Side-chain swaps in a nanobody against chorismate mutase

The surface that the nanobody covered on this bacterial chorismate mutase was made of helices and their adjoining loops, where hydrophobic side chains lay among glutamates and lysines.

Target sequence: MKVIRGAITTENTREDIFKDTVILIEEIMRRNGLKKENLISIFFSATKDLTAAYPAEAVRKEMEFDDVPMMCFQEMEVNGSLPKCIRVAIFTNIDEKQEVKHVYLKEAKNLRPDLA

Starting nanobody: EVQLQESGGGLVQAGGSLRLSCAASGSDVYILKMGWYRQAPGKQREVVAVIYNYRDAEYVDSVKGRFTISRDNAKNTVYLQMNSLKPEDTAVYYCNVNAWYGKKTSEWGKGTLVTVSS

Folding the sequences together gives this model.
Amino acid sequence: MKVIRGAITTENTREDIFKDTVILIEEIMRRNGLKKENLISIFFSATKDLTAAYPAEAVRKEMEFDDVPMMCFQEMEVNGSLPKCIRVAIFTNIDEKQEVKHVYLKEAKNLRPDLA
Amino acid sequence: EVQLQESGGGLVQAGGSLRLSCAASGSDVYILKMGWYRQAPGKQREVVAVIYNYRDAEYVDSVKGRFTISRDNAKNTVYLQMNSLKPEDTAVYYCNVNAWYGKKTSEWGKGTLVTVSS
Repeated sequence: MKVIRGAITTENTREDIFKDTVILIEEIMRRNGLKKENLISIFFSATKDLTAAYPAEAVRKEMEFDDVPMMCFQEMEVNGSLPKCIRVAIFTNIDEKQEVKHVYLKEAKNLRPDLA
Repeated sequence: EVQLQESGGGLVQAGGSLRLSCAASGSDVYILKMGWYRQAPGKQREVVAVIYNYRDAEYVDSVKGRFTISRDNAKNTVYLQMNSLKPEDTAVYYCNVNAWYGKKTSEWGKGTLVTVSS
């Protein structure tokens, strides 16, 4: 089992949260060669300033992940942390020997500048 | 709006090959999926092939093994390689793109005619 992490920044509208969540998940899947069958569960967090939609709803509706368990959490408030940020951890059934590629997009690249 | 430019149709003999192209243009577009559909005279438009960002391409059974859909993400272009063409493949072929462009959109090309002679 391998866990893949990622993050993206967005704007607090339903449309932007949906779009940016889908971009993040699709990029994680593409870079790691994932199919829907590889997904065990997906956990999101969103910063307090993102209130217009659930990231999990975007994935369920736009990517049709009907039977992938998902949960959304509010991210901890930490002074100086990146605002308007959606973070994700994807639990997968891929081979333990497979190299994992974590994905940080838009302003969330600042969380892992070494990964670009 | 997302704009589509189709090319590659024409007349070909049975057993021959054609490659269709469809380029999607527009700044700040995020393409969700691209596909080829076809409409034979007197018939309803049917799906031929669909390509996604993350999952396997899908094909109608009648073209599996003969047609290959592919995309060039740098050019936002989808291709349909059509091999071992049969007269029943004769149709107008339409490109469809589902994308985020300010909002979620679904756009259709004007179509390109493929005629397969026996």

Every structure here, and every gain, loss or tie in binding, was computed rather than measured. Residues are numbered sequentially along each chain, not by an antibody scheme.

At the outset, binder Y30 in CDR1 lay against target I23 and E26. In CDR2, N53 hydrogen-bonded to target E26, Y54 reached target M29, M63 and F65, and D56 paired with target K35. In CDR3, W100 covered target E15, F18, K19 and E62, while K104 formed a salt bridge with that same E62. Each mutant was built from, and compared with, the best design so far, called the reference.

Introducing Y52R in CDR2 gave a predicted improvement in binding. The tyrosine had made no steady contact, whereas the arginine formed a salt bridge with target E64, packed against it and hydrogen-bonded to the backbone of target E62. A long, positive side chain probably suited this acidic stretch. The mutant became the reference.

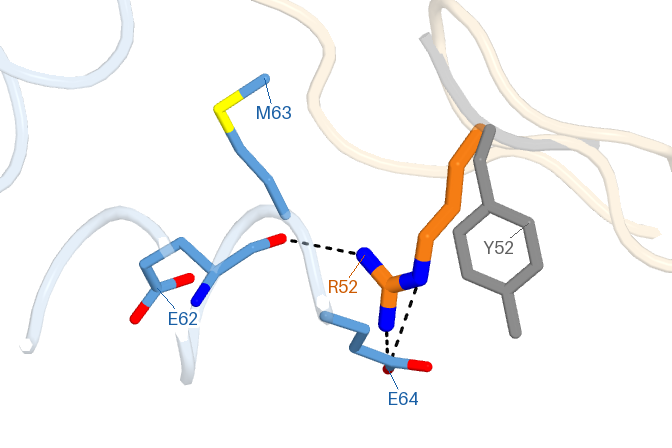
Y52R near target E62, M63 and E64, with the old binder laid onto the new pose; in the close-ups the old side chain is gray, the new one orange and the target's residues blue. These views use one predicted model apiece and draw its polar contacts as dashes; only those that persist from model to model count as bonds in the text.

The Y30S mutant was expected to bind far less tightly than the reference. The tyrosine had rested on target I23 and E26 and hydrogen-bonded to the latter, but with serine no reliable pose emerged. Serine kept a hydroxyl, yet presumably lacked the reach and surface of the ring.

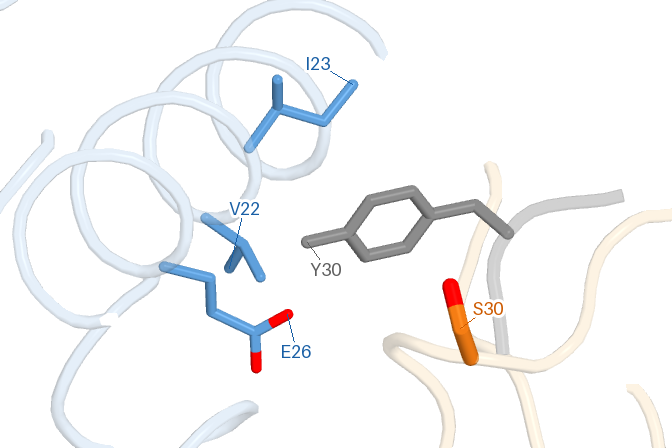
Y30S laid onto the earlier design's pose, beside target V22, I23 and E26.

Together, Y30F and the CDR3 swap K103R appeared to leave predicted affinity lower. Phenylalanine lay against target V22, I23 and E26 but could not hydrogen-bond to E26, and binder N53 lost its hold on that glutamate too. Position 103 only grazed target E15 with either residue. The missing hydroxyl was the likelier cause, although the pair did not isolate it.

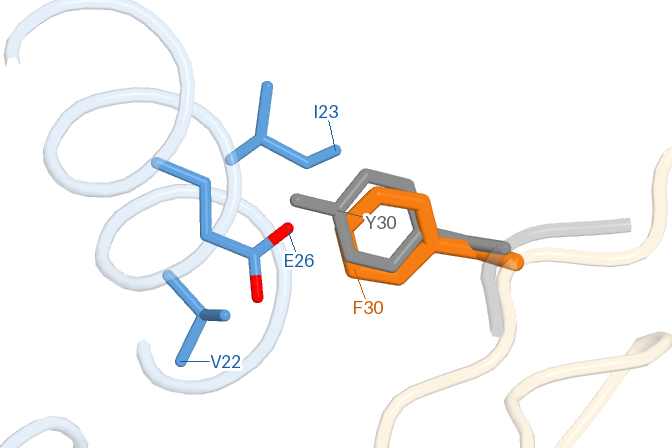
Y30F with target V22, I23 and E26.

Once I31V and Y54W were introduced, the nanobody became a tighter binder in the model. Position 31, in CDR1, had no steady contact before or after. In the reference, Y54 had lain on target E26, M29 and R30. Tryptophan kept E26, M29 and a backbone hydrogen bond to target K36, but exchanged R30 for target M63 and F65 and hydrogen-bonded to the M63 backbone. The larger ring may have suited these hydrophobic residues, but neither swap could be credited alone. Both were carried forward.

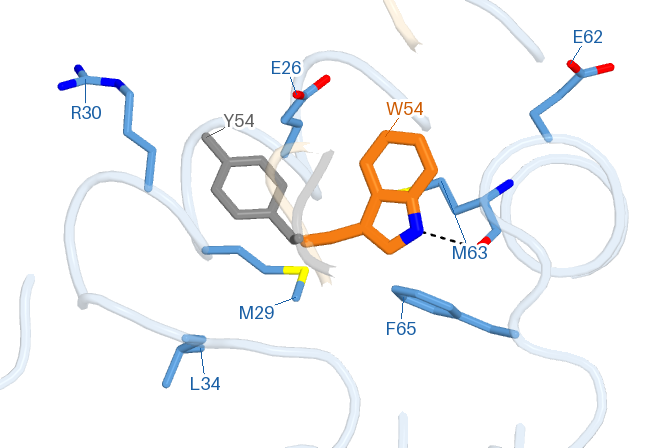
Y54W among target E26, M29, R30, L34, E62, M63 and F65.

Against the reference, Y30T with D56S was predicted to make a far poorer binder, and no dependable pose was found. Binder D56 had by then only brushed target K35, whereas Y30 had engaged target I23 and E26. The result echoed that of serine at position 30, though D56S may have contributed.

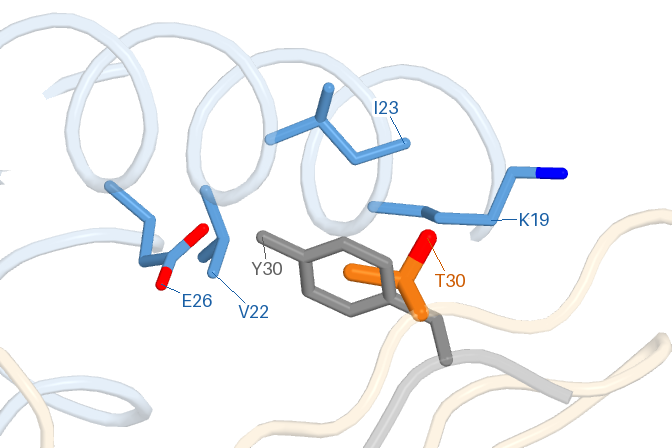
Y30T beside target K19, V22, I23 and E26.

Introducing Y30H brought a decline in computed binding. Like tyrosine, histidine touched target I23 and hydrogen-bonded to target E26, so the contacts did not explain the loss. Its smaller, more polar ring may have fitted less well.

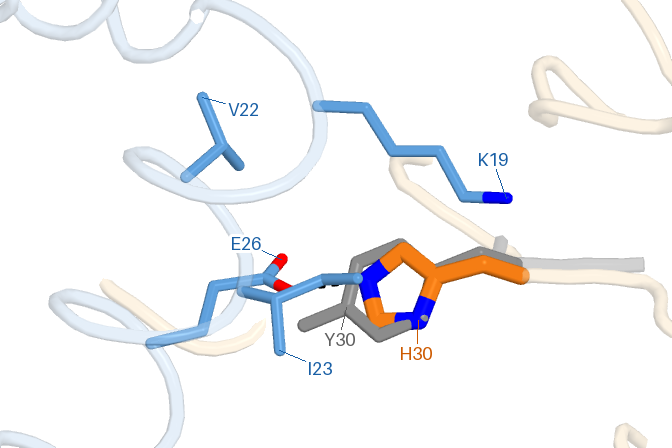
Y30H beside target K19, V22, I23 and E26.

The K104R mutant was expected to bind more tightly than the reference. Arginine retained the lysine's packing and salt bridge with target E62 and its backbone hydrogen bond to target E15, while binder L32 newly settled against E62. The broad guanidinium group may have engaged the carboxylate better than an amine could. This mutant became the reference.

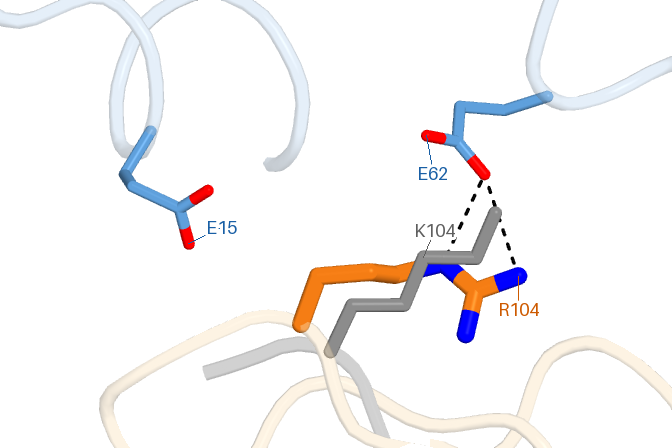
K104R with target E15 and E62.

Combining Y30H with W100F seemed to lower the modelled affinity. Histidine kept the hydrogen bond to target E26 but no longer packed against it, and phenylalanine touched target F18, K19, V22 and E62 as tryptophan had. Elsewhere, binder L32 left E62, and binder N53 and R104 lost backbone hydrogen bonds. Since Y30H had already been unfavorable alone, the effect of W100F remained uncertain.

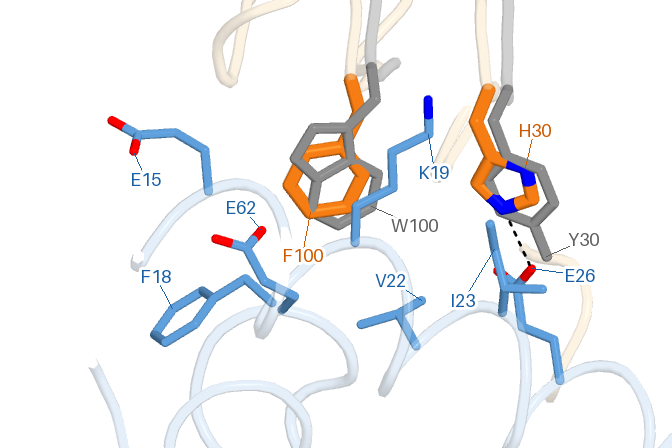
W100F and Y30H with target E15, F18, K19, V22, I23, E26 and E62.

Once K103R was introduced by itself, predicted binding was neither tighter nor weaker. Both side chains made only glancing contact with target E15, which further suggested that Y30F had caused the earlier paired loss. The reference was retained.

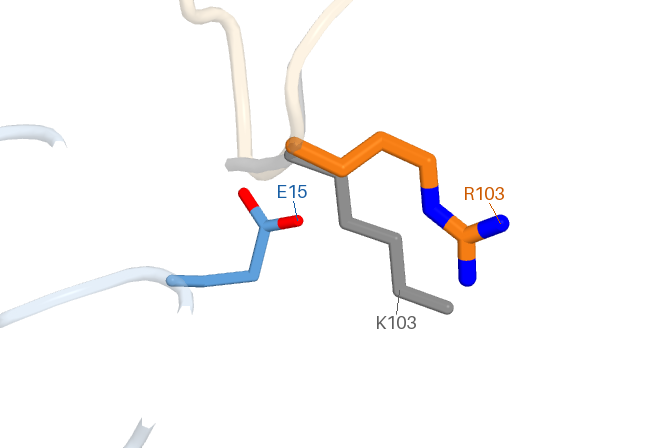
K103R near target E15.

Compared with the reference, R104Y was predicted to leave a much poorer binder, with no trustworthy pose. Arginine had paired with target E62, as lysine had before it. A neutral ring could not form that salt bridge, so the charge was probably important.

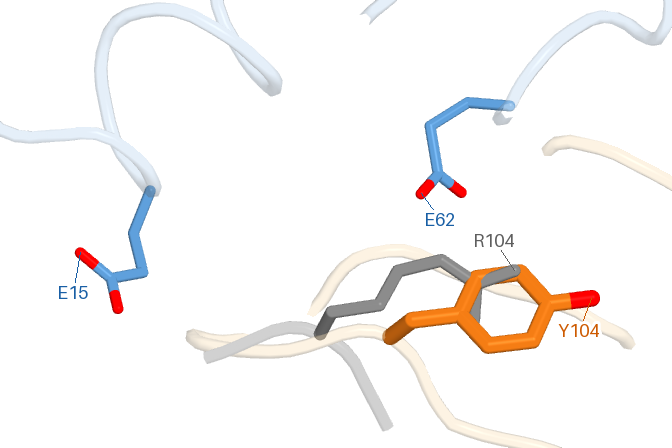
R104Y near target E15 and E62.

Introducing L32N in CDR1 produced a predicted drop in binding. Leucine had packed against target E62, but asparagine merely skimmed target V22, E26 and E62. Despite some new contacts in CDR2, binder N53 lost its hydrogen bond to target K35, and binder W54 lost those to target K36 and M63. The nonpolar leucine may have helped to seat the neighboring loop.

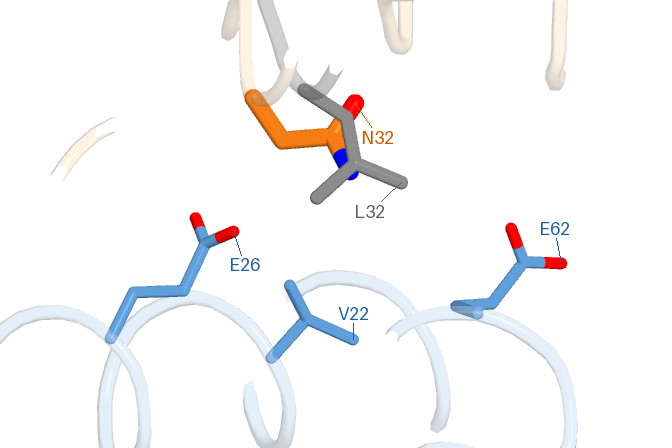
L32N near target V22, E26 and E62.

The mutant carrying W54Y and K103R was expected to bind about as well as the reference. Tyrosine returned to target R30, giving up target M63 and F65, while binder R52 gained contacts with target E62, M63 and E64, perhaps in compensation. Position 103 still only grazed target E15. Either ring thus seemed acceptable at 54 in this background, and the reference stood.

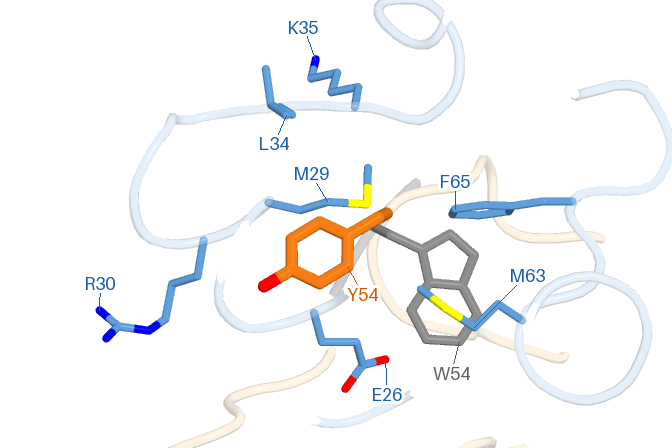
W54Y among target E26, M29, R30, L34, K35, M63 and F65.

It appeared that W100E left computed affinity far lower, and the mutant could not be placed with confidence. Tryptophan had covered target F18, K19, V22 and E62. Glutamate probably failed both by removing a broad nonpolar face and by bringing negative charge near target E15 and E62.

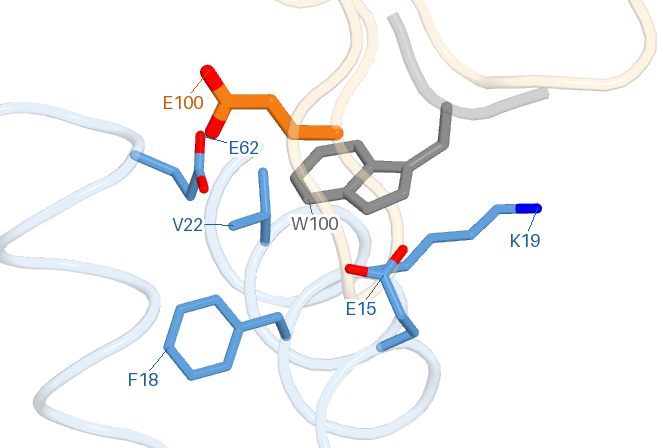
W100E laid onto the earlier design's pose, with target E15, F18, K19, V22 and E62.

Once Y30R and N53R were introduced, the nanobody became a far weaker binder in the prediction, without a credible pose. Both original residues had hydrogen-bonded to target E26. Opposite charge evidently did not suffice to replace them, although the blame could not be divided between the swaps.

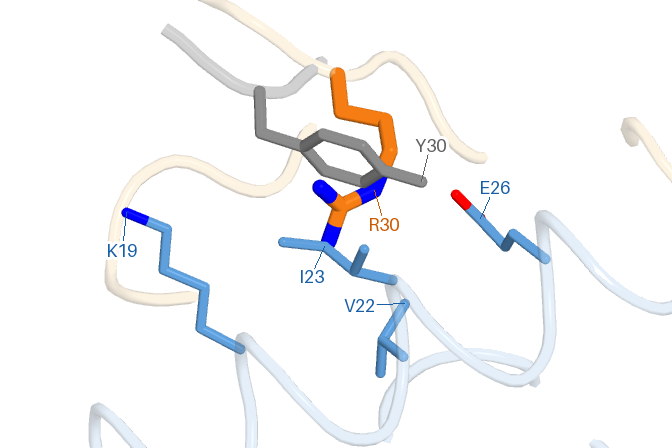
Y30R beside target K19, V22, I23 and E26.

Against the reference, K33F in CDR1 was predicted to make a better binder. Lysine had formed a salt bridge with target E64, while phenylalanine made no steady contact, so the contacts did not account for the gain. With binder R52 and R55 also pairing with E64, the lysine may have been dispensable. The swap was kept.

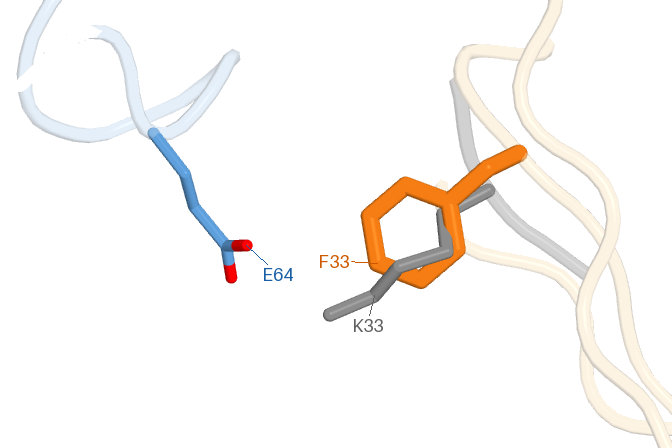
K33F near target E64.

Introducing R55K in CDR2 gave no real shift in predicted binding. Arginine had paired with target E64 but sat near the like charge of target K36. Lysine did neither and only brushed target K35, so the lost attraction and relieved repulsion may have cancelled. The reference stayed.

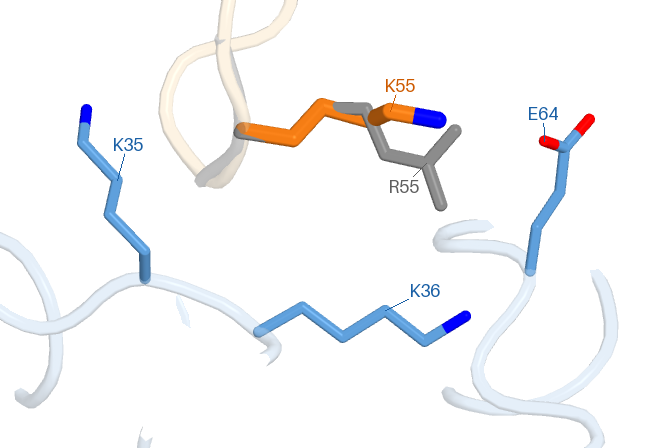
R55K near target K35, K36 and E64.

The best design overall carried I31V, K33F, Y52R, Y54W and K104R. It had a confidently modelled interface and was predicted to bind far better than the starting nanobody.

Final nanobody: EVQLQESGGGLVQAGGSLRLSCAASGSDVYVLFMGWYRQAPGKQREVVAVIRNWRDAEYVDSVKGRFTISRDNAKNTVYLQMNSLKPEDTAVYYCNVNAWYGKRTSEWGKGTLVTVSS

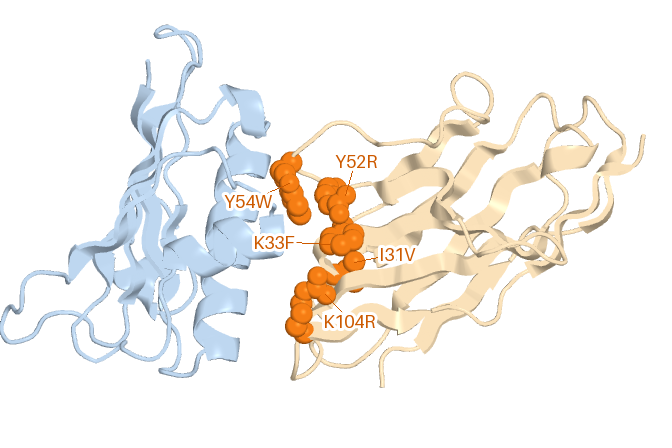
The whole final complex, with the target pale blue, the binder pale orange and the side chains that differ from the start as orange spheres.

For this target, the predictions favored aromatic rings on the hydrophobic patches and positive charges at E62 and E64. Binder position 30 did best with tyrosine, which offered a ring to target I23 and a hydroxyl to target E26, a glutamate also held by binder N53. Position 100 favored a large ring over target F18, K19 and V22, and position 54 accepted tryptophan or tyrosine against target M29. Arginine was preferred at 52, facing target E64, and at 104, facing target E62, with leucine at 32 alongside. Phenylalanine did better than lysine at 33, while 55 and 103 tolerated either lysine or arginine. The predictions argued against replacing Y30, especially with a small residue, and against a polar side chain at 32, an acid at 100 or loss of the charge at 104.